# Binder edits against a plasmid pRiA4b Orf3-like protein

Target, a bacterial plasmid pRiA4b Orf3-like domain-containing protein (possibly a single domain): MSSPTIYQLKIALEGTKPSIWRRVLVPSDIKLGTLHLAIQVSMGWSNAHLHQFFNRELEYYGPVELAADSEVKDESQIKLSQLLTTEHDSIRYEYDFGDGWMHLILLEKILPIDSHEKLPYCSMSKRACPPEDCGGIWGYADLQKILADPQHEQYTEMTEILGSGFDPEYVNRRKINQLLFKHCQ

Starting 66-residue minibinder: MERFLKFLLKVLIREIMRVYRALQAERERNGQGRKPSPREQELIARLRFLWRIYPIVRAIYRRVRR

The predicted pose of the binder on its target:
């Protein structure tokens, strides 16, 4: 292993329209367990569900619970640079096996280690993450229809569950970066 | 008790993964972007039920192991 570099990752939800994504800078030798936490923070989820990473060869990496009794390898020992080596390489990440939030993690650029002082760092973002437990791609599409129509029979119920102020376009990137600094070292 | 709880945790993980793989297969058959089929809904419910139980058993196991 040579000295680490910085990987610029685009982490995009698959199947959402319009797209929901984050651009995150990480050290190339970030462990997958730390990357998992960085994705959770960047999306705004609560790490309440199982997850796994996998590549095109269907090699799976995940939390120790899964690795202990399955073909899933323990993510805590795997550096991202072992899986992504060349710009445009990608892996997938699934969060919440029930809702099935699939992400494509794309290595966009490899940057010199001294090009950014705080890592991980979310440099760009698009749209709010779907709420926890909203029912995956289909459930979120349905939720958005409900929230767009104040006359919908479920409108009041859904706004009370989510709390007033859910905005599908809003991302508090400053808060994301504070949490990345605090929790993803 | 410790050995029983450890065995139960292994059984729970195996069942979670079995249900998850069945759900993946059902999703591949039915495609994305539409309402989950009744079979998919059943599998999702089973998966969530098992995931509600697993942390409880793990917490008890960790307490007993000490």
């Amino acid at each position: 292993m040579s000295s680490p570099t910085i990987y610029q990752l685009k982490i995009a939800l698959e199947g959402t329209k319009p797209s929901i994504w984050r651009r995150v800078l990480v050290p190339s030798d970030i462990k997958l367990g730390t990357l998992h936490l960085a994705i959770q923070v960047s999306m705004g989820w609560s790490n309440a569900h199982l997850h796994q990473f996998f590549n095109r060869e269907l090699e799976y990496y995940g939390p120790v619970e899964l690795a202990a009794d399955s073909e899933v390898k323990d993510e805590s020992q795997i550096k991202l640079s072992q899986l992504l080596t060349t710009e445009h390489d990608s892996i997938r990440y699934e969060y919440d096996f029930g809702d099935g939030w699939m992400h494509l993690i794309l290595l966009e650029k490899i940057l010199p280690i001294d090009s950014h002082e705080k890592l991980p760092y979310c440099s760009m973002s698009k749209r709010a993450c779907p709420p926890e437990d909203c029912g995956g791609i289909w459930g979120y599409a349905d939720l958005q229809k409900i929230l767009a129509d104040p006359q919908h029979e479920q409108y009041t119920e859904m706004t009370e569950i989510l709390g007033s102020g859910f905005d599908p376009e809003y991302v508090n990137r400053r808060k994301i970066n504070q949490l990345l600094f605090k929790h993803c070292q | 008790m410790e050995r029983f709880l450890k065995f139960l945790l292994k059984v729970l993980i195996r069942e979670i993964m079995r249900v998850y793989r069945a759900l993946q297969a059902e999703r591949e058959r039915n495609g994305q972007g539409r309402k989950p089929s009744p079979r998919e809904q059943e599998l999702i419910a089973r998966l969530r039920f098992l995931w509600r139980i697993y942390p409880i058993v793990r917490a008890i196991y960790r307490r007993v192991r000490r």

The site spans target strands (His49, Leu50, Gln52, Glu94), loops (Ala48, Asp69, Phe97 to Gly100) and helices (Glu65, Leu66, Trp138, Asp142). The binder presents two helices and a connecting loop. All structures and binding effects here are computed predictions, not measurements.

Each mutant is built on and compared with the reference, the best design so far. Residues belong to the binder unless assigned to the target.

## p.Gln32Arg + p.Lys35Pro + p.Arg48Lys

In the loop, Gln32 grazes target Ile137 and Lys35 rests on target Trp138. Arg48, in helix 2, forms salt bridges with target Asp99 and Asp133. The mutant is predicted to improve binding and becomes the reference. Arg32 brushes target Met102, Ile137 and Trp138, Pro35 keeps the tryptophan contact, and Lys48 retains only the Asp99 bridge. Arg27 gains a bridge to target Glu94. Proline may stiffen the loop, but no edit is isolated.

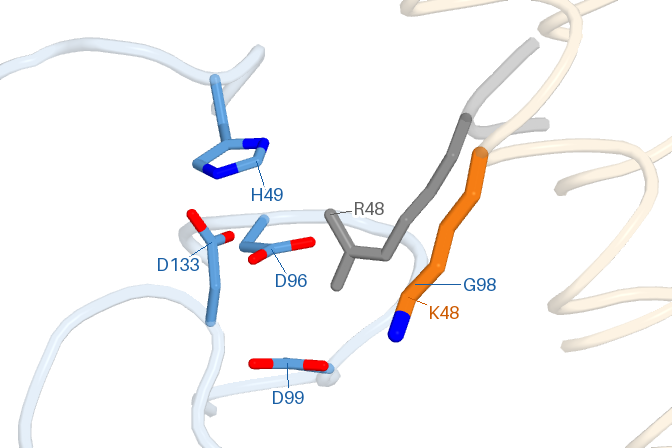
p.Arg48Lys near target Asp99 and Asp133, with the old side chain gray, the new one orange and target residues blue. Throughout, dashed lines are the polar contacts of just the one model drawn; the text follows the consensus of the predictions, so the two can differ.

## p.Arg21Thr + p.Gln24Gly + p.Lys48Gln

In helix 1, Arg21 pairs with target Asp69 and Glu71, and Gln24 skims target Glu94. Lys48 bridges to target Asp99. Predicted affinity decreases sharply. No reliable pose emerges, perhaps because positive charges facing acids are removed and glycine weakens the helix.

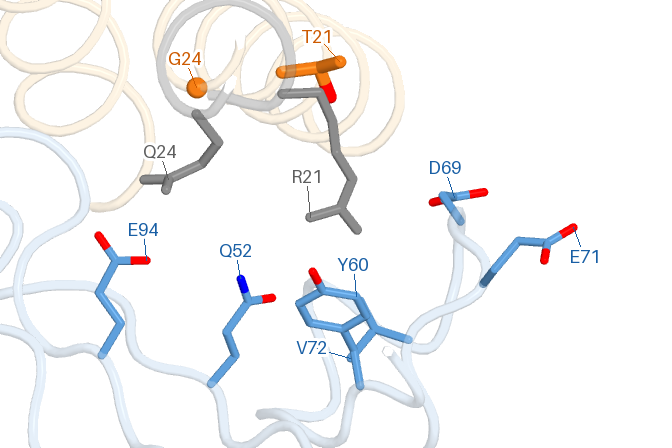
p.Arg21Thr + p.Gln24Gly with target Asp69, Glu71 and Glu94.

## p.Arg21Asn + p.Gln24Glu + p.Tyr54Leu

Arg21 and Gln24 again face target Asp69, Glu71 and Glu94, while Tyr54 in helix 2 lightly touches target Glu65. This is a far poorer predicted binder. Its placement is uncertain, but a more negative helix plausibly suits this acidic surface badly.

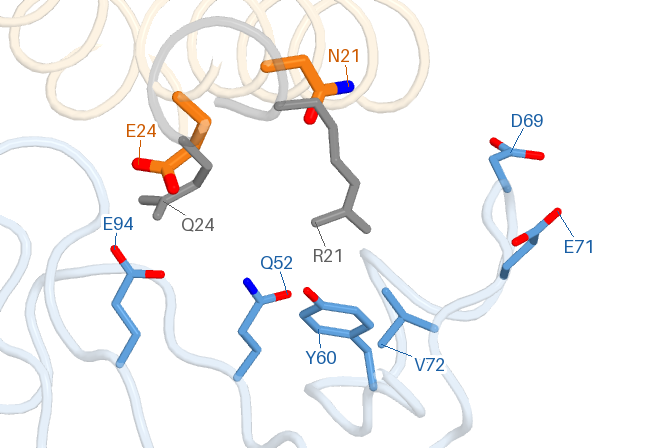
p.Arg21Asn + p.Gln24Glu with target Asp69, Glu71 and Glu94.

## p.Arg34Lys + p.Lys48Phe

Loop residue Arg34 makes a backbone hydrogen bond to target Trp138, and Lys48 pairs with target Asp99. The edits are predicted to impair binding severely, leaving no dependable pose. Lysine preserves the charge at 34, so suspicion falls on Phe48, which cannot form a salt bridge.

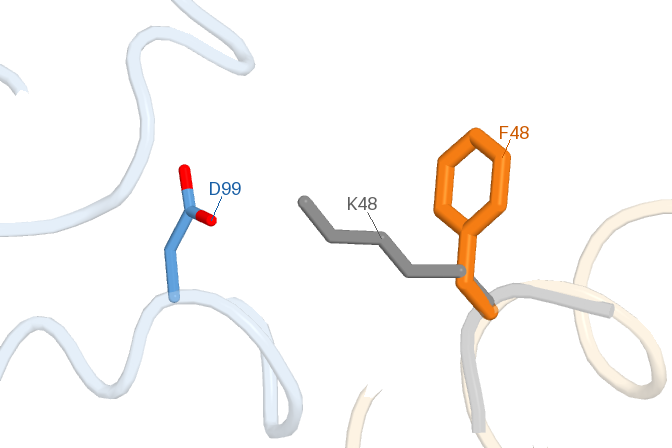
p.Lys48Phe beside target Asp99.

## p.Arg32Gly + p.Arg34Pro + p.Pro35Gly

All three loop residues meet target Trp138: Arg32 faintly, Arg34 through its backbone and Pro35 by packing. Predicted affinity decreases greatly. Gly32 loses contact, while Pro34 and Gly35 merely graze the ring. Lys48 gains bridges to target Asp96 and Asp133, but Arg27 loses target Glu94. The glycines probably loosen the loop, and proline restricts the backbone at 34.

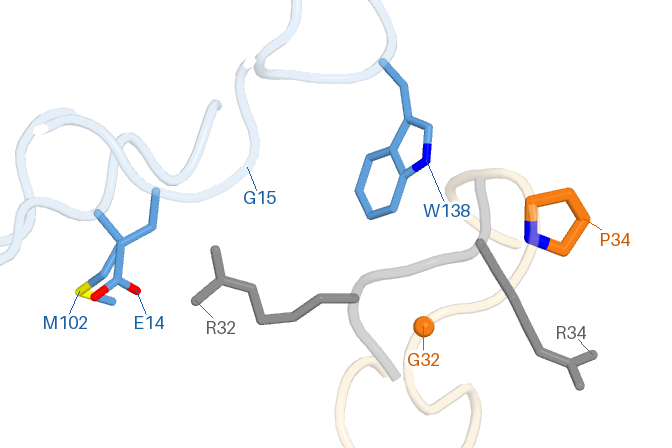
p.Arg32Gly + p.Arg34Pro with target Met102 and Trp138.

## p.Arg3Glu + p.Ile13Met

Both positions lie in helix 1, where Arg3 has no persistent contact and Ile13 sits against target Glu65 and Leu66. The mutant is a better predicted binder, and both edits are carried forward. Met13 keeps those contacts and adds target Leu50, while Glu3 stays clear. Methionine's longer, flexible chain likely reaches further across the hydrophobic patch, although it is not tested alone.

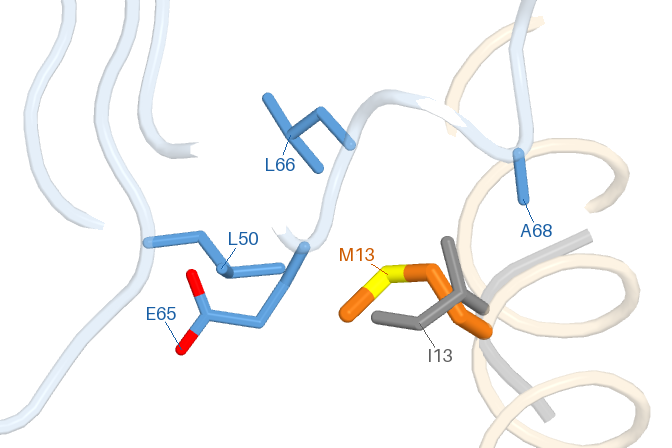
p.Ile13Met with target Leu50, Glu65 and Leu66.

## p.Glu28Arg + p.Gln41Arg + p.Ala59Asp

Glu28 in helix 1 and Gln41 and Ala59 in helix 2 make no lasting target contact. Predicted affinity is essentially unchanged, and the reference stays. The replacements find no partners either, and a bridge appearing between Arg14 and target Asp69 brings no evident benefit.

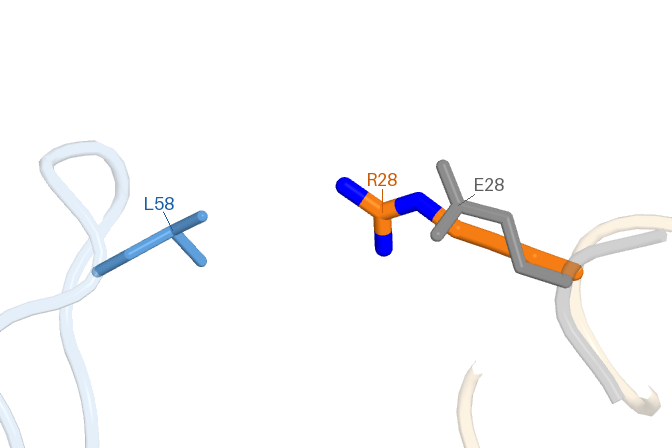
p.Glu28Arg with target Leu58.

## p.Pro35Glu + p.Pro36Thr + p.Tyr54Met

Pro35 and Pro36 lie against target Trp138, and Tyr54 brushes target Glu65. The result is a much poorer predicted binder with no trustworthy pose. Removing both prolines may cost loop rigidity and ring packing, and Glu35 could be repelled by target Asp142.

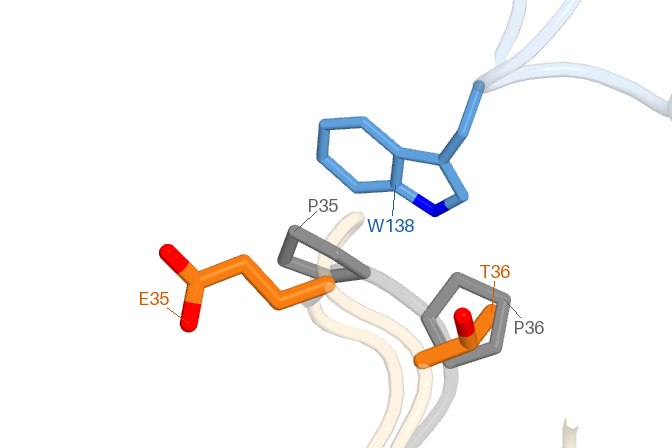
p.Pro35Glu + p.Pro36Thr, overlaid on the reference's pose, with target Trp138.

## p.Met13Trp + p.Arg34Met + p.Lys48His

Met13 covers target Leu50, Glu65 and Leu66, the Arg34 backbone bonds to target Trp138, and Lys48 bridges to target Asp99. Predicted affinity decreases steeply. No pose is well defined. Tryptophan may be too bulky at 13, and the mostly neutral histidine probably replaces lysine poorly.

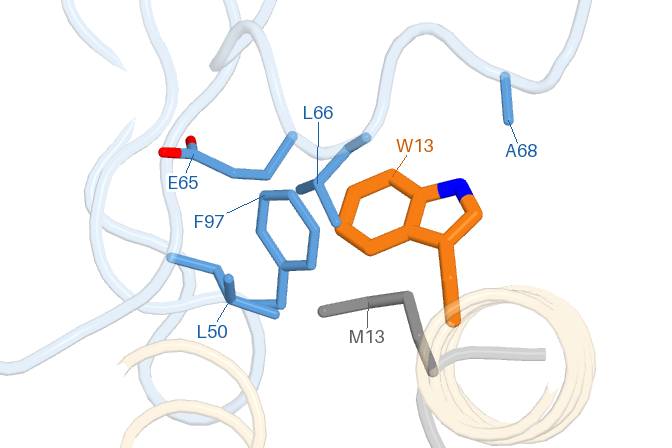
p.Met13Trp with target Leu50, Glu65, Leu66 and Phe97.

## p.Leu23Ile + p.Arg32Gln + p.Arg58His

The old contacts are all light: Leu23 (helix 1) with target Phe97, Arg32 with target Gly100, Met102, Ile137 and Trp138, and Arg58 (helix 2) with target Glu65. The combination is predicted to impair binding. Ile23 and His58 keep their faint contacts, but Gln32 disengages and Arg27 loses its hydrogen bond to the target Phe97 backbone. Either loss could contribute.

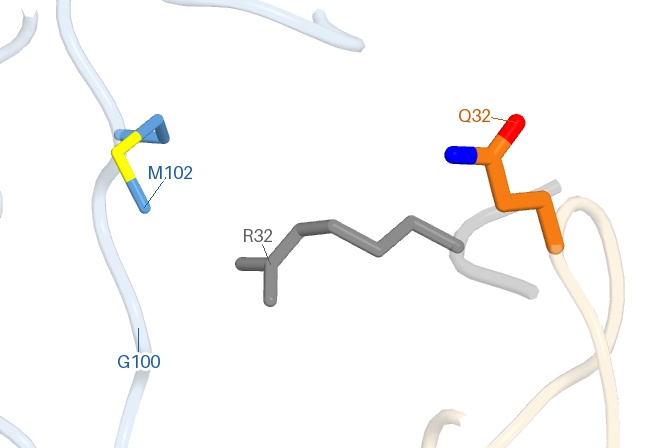
p.Arg32Gln with target Gly100 and Met102.

## p.Met17Tyr + p.Trp51Phe

Met17 in helix 1 packs against target Leu66 and Phe97. Trp51 in helix 2 rests on target His49 and Leu50 and hydrogen-bonds to the target Ala48 backbone. Predicted affinity decreases. Tyr17 gains hydrogen bonds to target Gln52 and Glu71 but leaves Phe97. Phe51, lacking the indole NH, loses the backbone bond and most packing. The new polar contacts apparently fail to compensate.

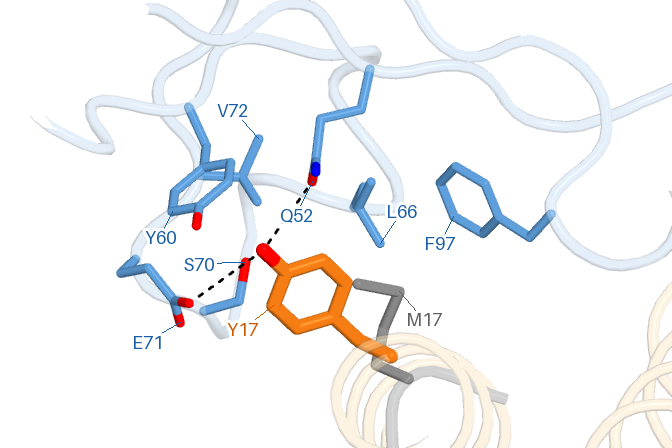
p.Met17Tyr with target Gln52, Leu66, Glu71 and Phe97.

## p.Glu28Arg + p.Glu42Arg

Neither Glu28 nor Glu42 (helix 2) engages the target. Predicted binding is about the same, so the edits are not kept. Neither arginine makes steady contact, suggesting that positive charge offers little without a nearby partner.

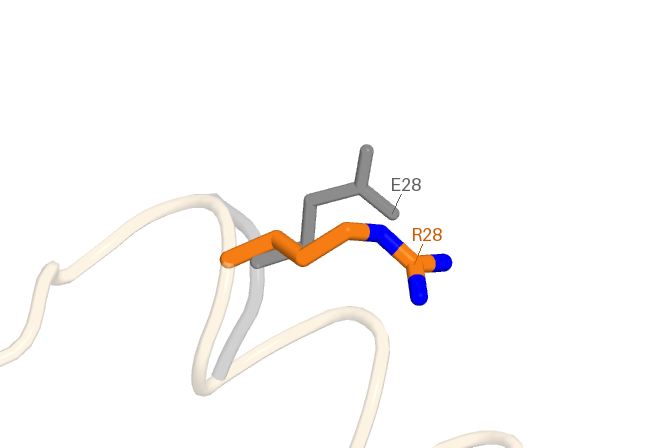
p.Glu28Arg, with no target residue close enough to draw.

## p.Arg27Asn + p.Trp51Ser

Arg27 in helix 1 bridges to target Glu94 and hydrogen-bonds to the backbone of target Phe97 and Gly98. Trp51 holds target Ala48, His49 and Leu50. This pair is predicted to impair binding greatly. Neither Asn27 nor Ser51 keeps a stable contact, presumably because both are too short.

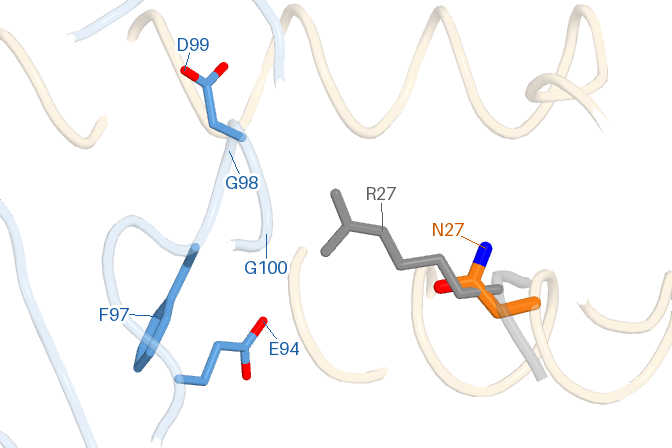
p.Arg27Asn with target Glu94, Phe97 and Gly98.

## p.Arg14Phe + p.Lys48Asn + p.Tyr54Asp

Arg14 in helix 1 has no steady partner in the reference, Lys48 pairs with target Asp99, and Tyr54 grazes target Glu65. The mutant is a far poorer predicted binder. Phe14 and Asp54 make no lasting contact, and Asn48 only skims target Gly98. The lost salt bridge is a likely cause, possibly compounded by the added negative charge.

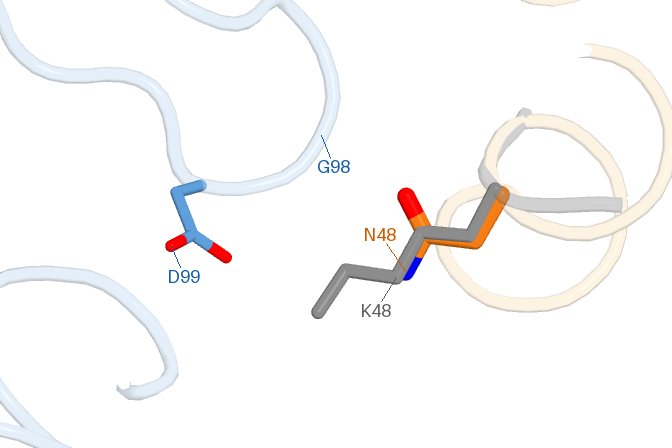
p.Lys48Asn with target Gly98 and Asp99.

## p.Met17Lys + p.Arg21Lys + p.Arg32Gln

Met17 lies on target Leu66 and Phe97, Arg21 has no steady contact in this reference, and Arg32 lightly touches the target around Gly100 and Trp138. A large decrease in affinity is predicted. Lys17 bonds to the backbone of target Leu66 and Ala68 but abandons Phe97, and Met13 loses target Leu50. Lys21 and Gln32 are unengaged. A charge at 17 probably disrupts the hydrophobic patch.

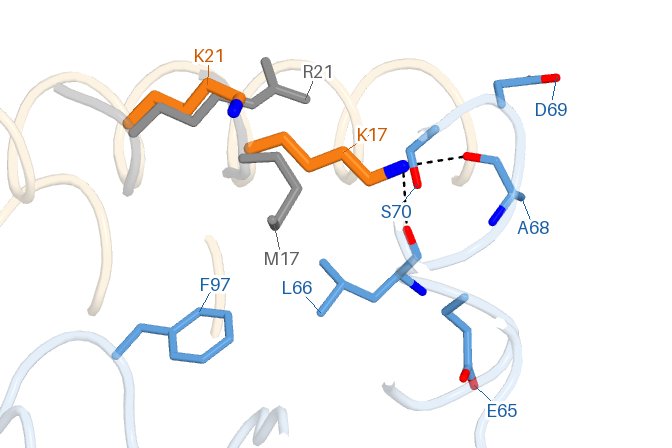
p.Met17Lys + p.Arg21Lys with target Leu66, Ala68 and Phe97.

## p.Gln41Arg + p.Val64Ile

Gln41 and Val64, both in helix 2, lack stable target contacts. Predicted affinity hardly moves, and the reference is retained. Arg41 and Ile64 likewise remain outside the interface, which probably explains the tolerance.

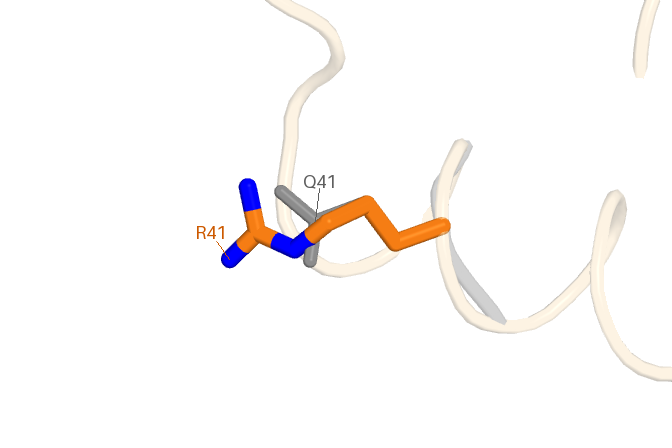
p.Gln41Arg, with no target residue within drawing range.

## p.Pro35Arg + p.Pro55Lys + p.Val64Ile

Pro35 rests on target Trp138, while Pro55 and Val64 in helix 2 have no steady partners. Predicted affinity increases, and this mutant becomes the reference. Arg35 still packs on the tryptophan and adds a salt bridge to target Asp142, despite the like charge of target Lys145 nearby. Lys55 grazes target Ala48, Arg14 pairs with target Asp69, and Lys48 adds packing on target Gly98. Ile64 remains unengaged. The Asp142 bridge and the removal of a helical proline are both plausible contributors.

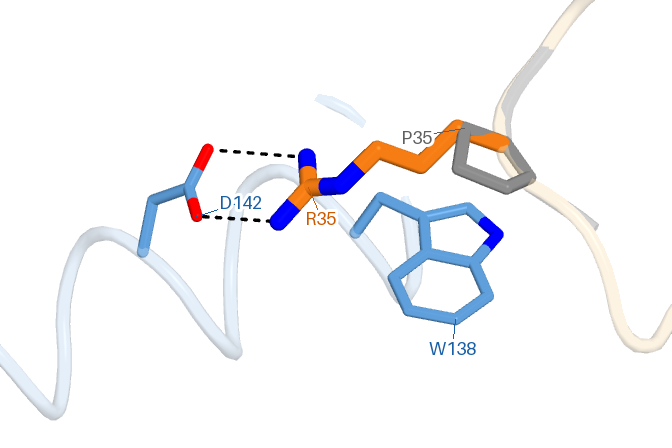
p.Pro35Arg with target Trp138 and Asp142.

## p.Arg27Ala + p.Leu47Phe + p.Lys48Glu

Arg27 engages target Glu94, Phe97 and Gly98. Leu47 in helix 2 lies against target Phe97, and Lys48 contacts target Gly98 and Asp99. The edits are predicted to impair binding heavily. Ala27 loses contact, and Glu48 brings a negative charge close to target Asp99. These changes likely outweigh Phe47's extra packing on target Gly98 and a bridge from Arg58 to target Glu65.

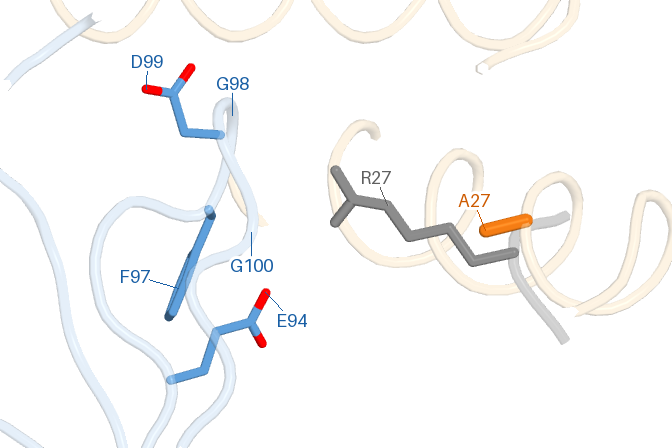
p.Arg27Ala with target Glu94, Phe97 and Gly98.

## The overall best design

The best design carries p.Arg3Glu + p.Ile13Met + p.Gln32Arg + p.Lys35Arg + p.Arg48Lys + p.Pro55Lys + p.Val64Ile. It is a far better predicted binder than the starting design, with a confidently modelled interface.

Final sequence: MEEFLKFLLKVLMREIMRVYRALQAERERNGRGRRPSPREQELIARLKFLWRIYKIVRAIYRRIRR

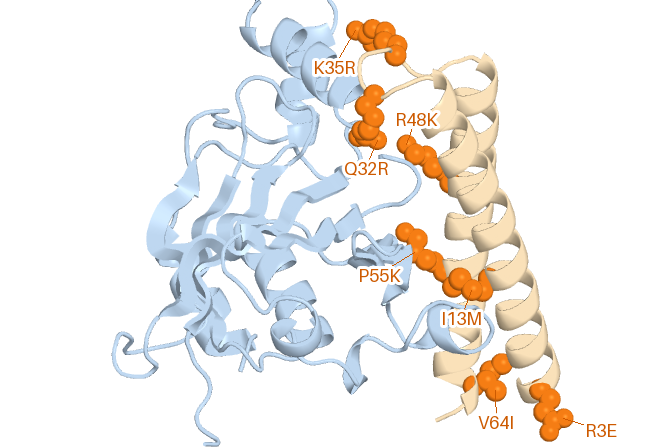
The final complex, with the target pale blue, the binder pale orange and side chains that differ from the start as orange spheres.

## What the predictions favor

Because every mutant combines edits, these preferences are inferences. The predictions favor flexible hydrophobic side chains on target Leu50, Leu66 and Phe97, supplied by Met13, Met17 and Leu47. Trp51 adds both packing and a hydrogen bond to the target Ala48 backbone. Tyr20, never edited, bonds to target Gln52 and Glu94.

Long, positive side chains are favored where they reach a partner: Arg27 at target Glu94 and the Phe97–Gly98 backbone, Lys48 at target Asp99, and Arg35 at target Asp142. The binder loop should stay against target Trp138 through the Arg34 backbone, Arg35 and Pro36, with Arg32 bonding to the target Gly100 backbone.

The predictions disfavor neutral or acidic residues at 48, shorter ones at 27 or 51, tryptophan at 13, tyrosine or lysine at 17, a glycine-rich loop, and added negative charge facing the target's acids. Edits at the non-contacting positions 28, 41, 42, 59 and 64 appear to matter little.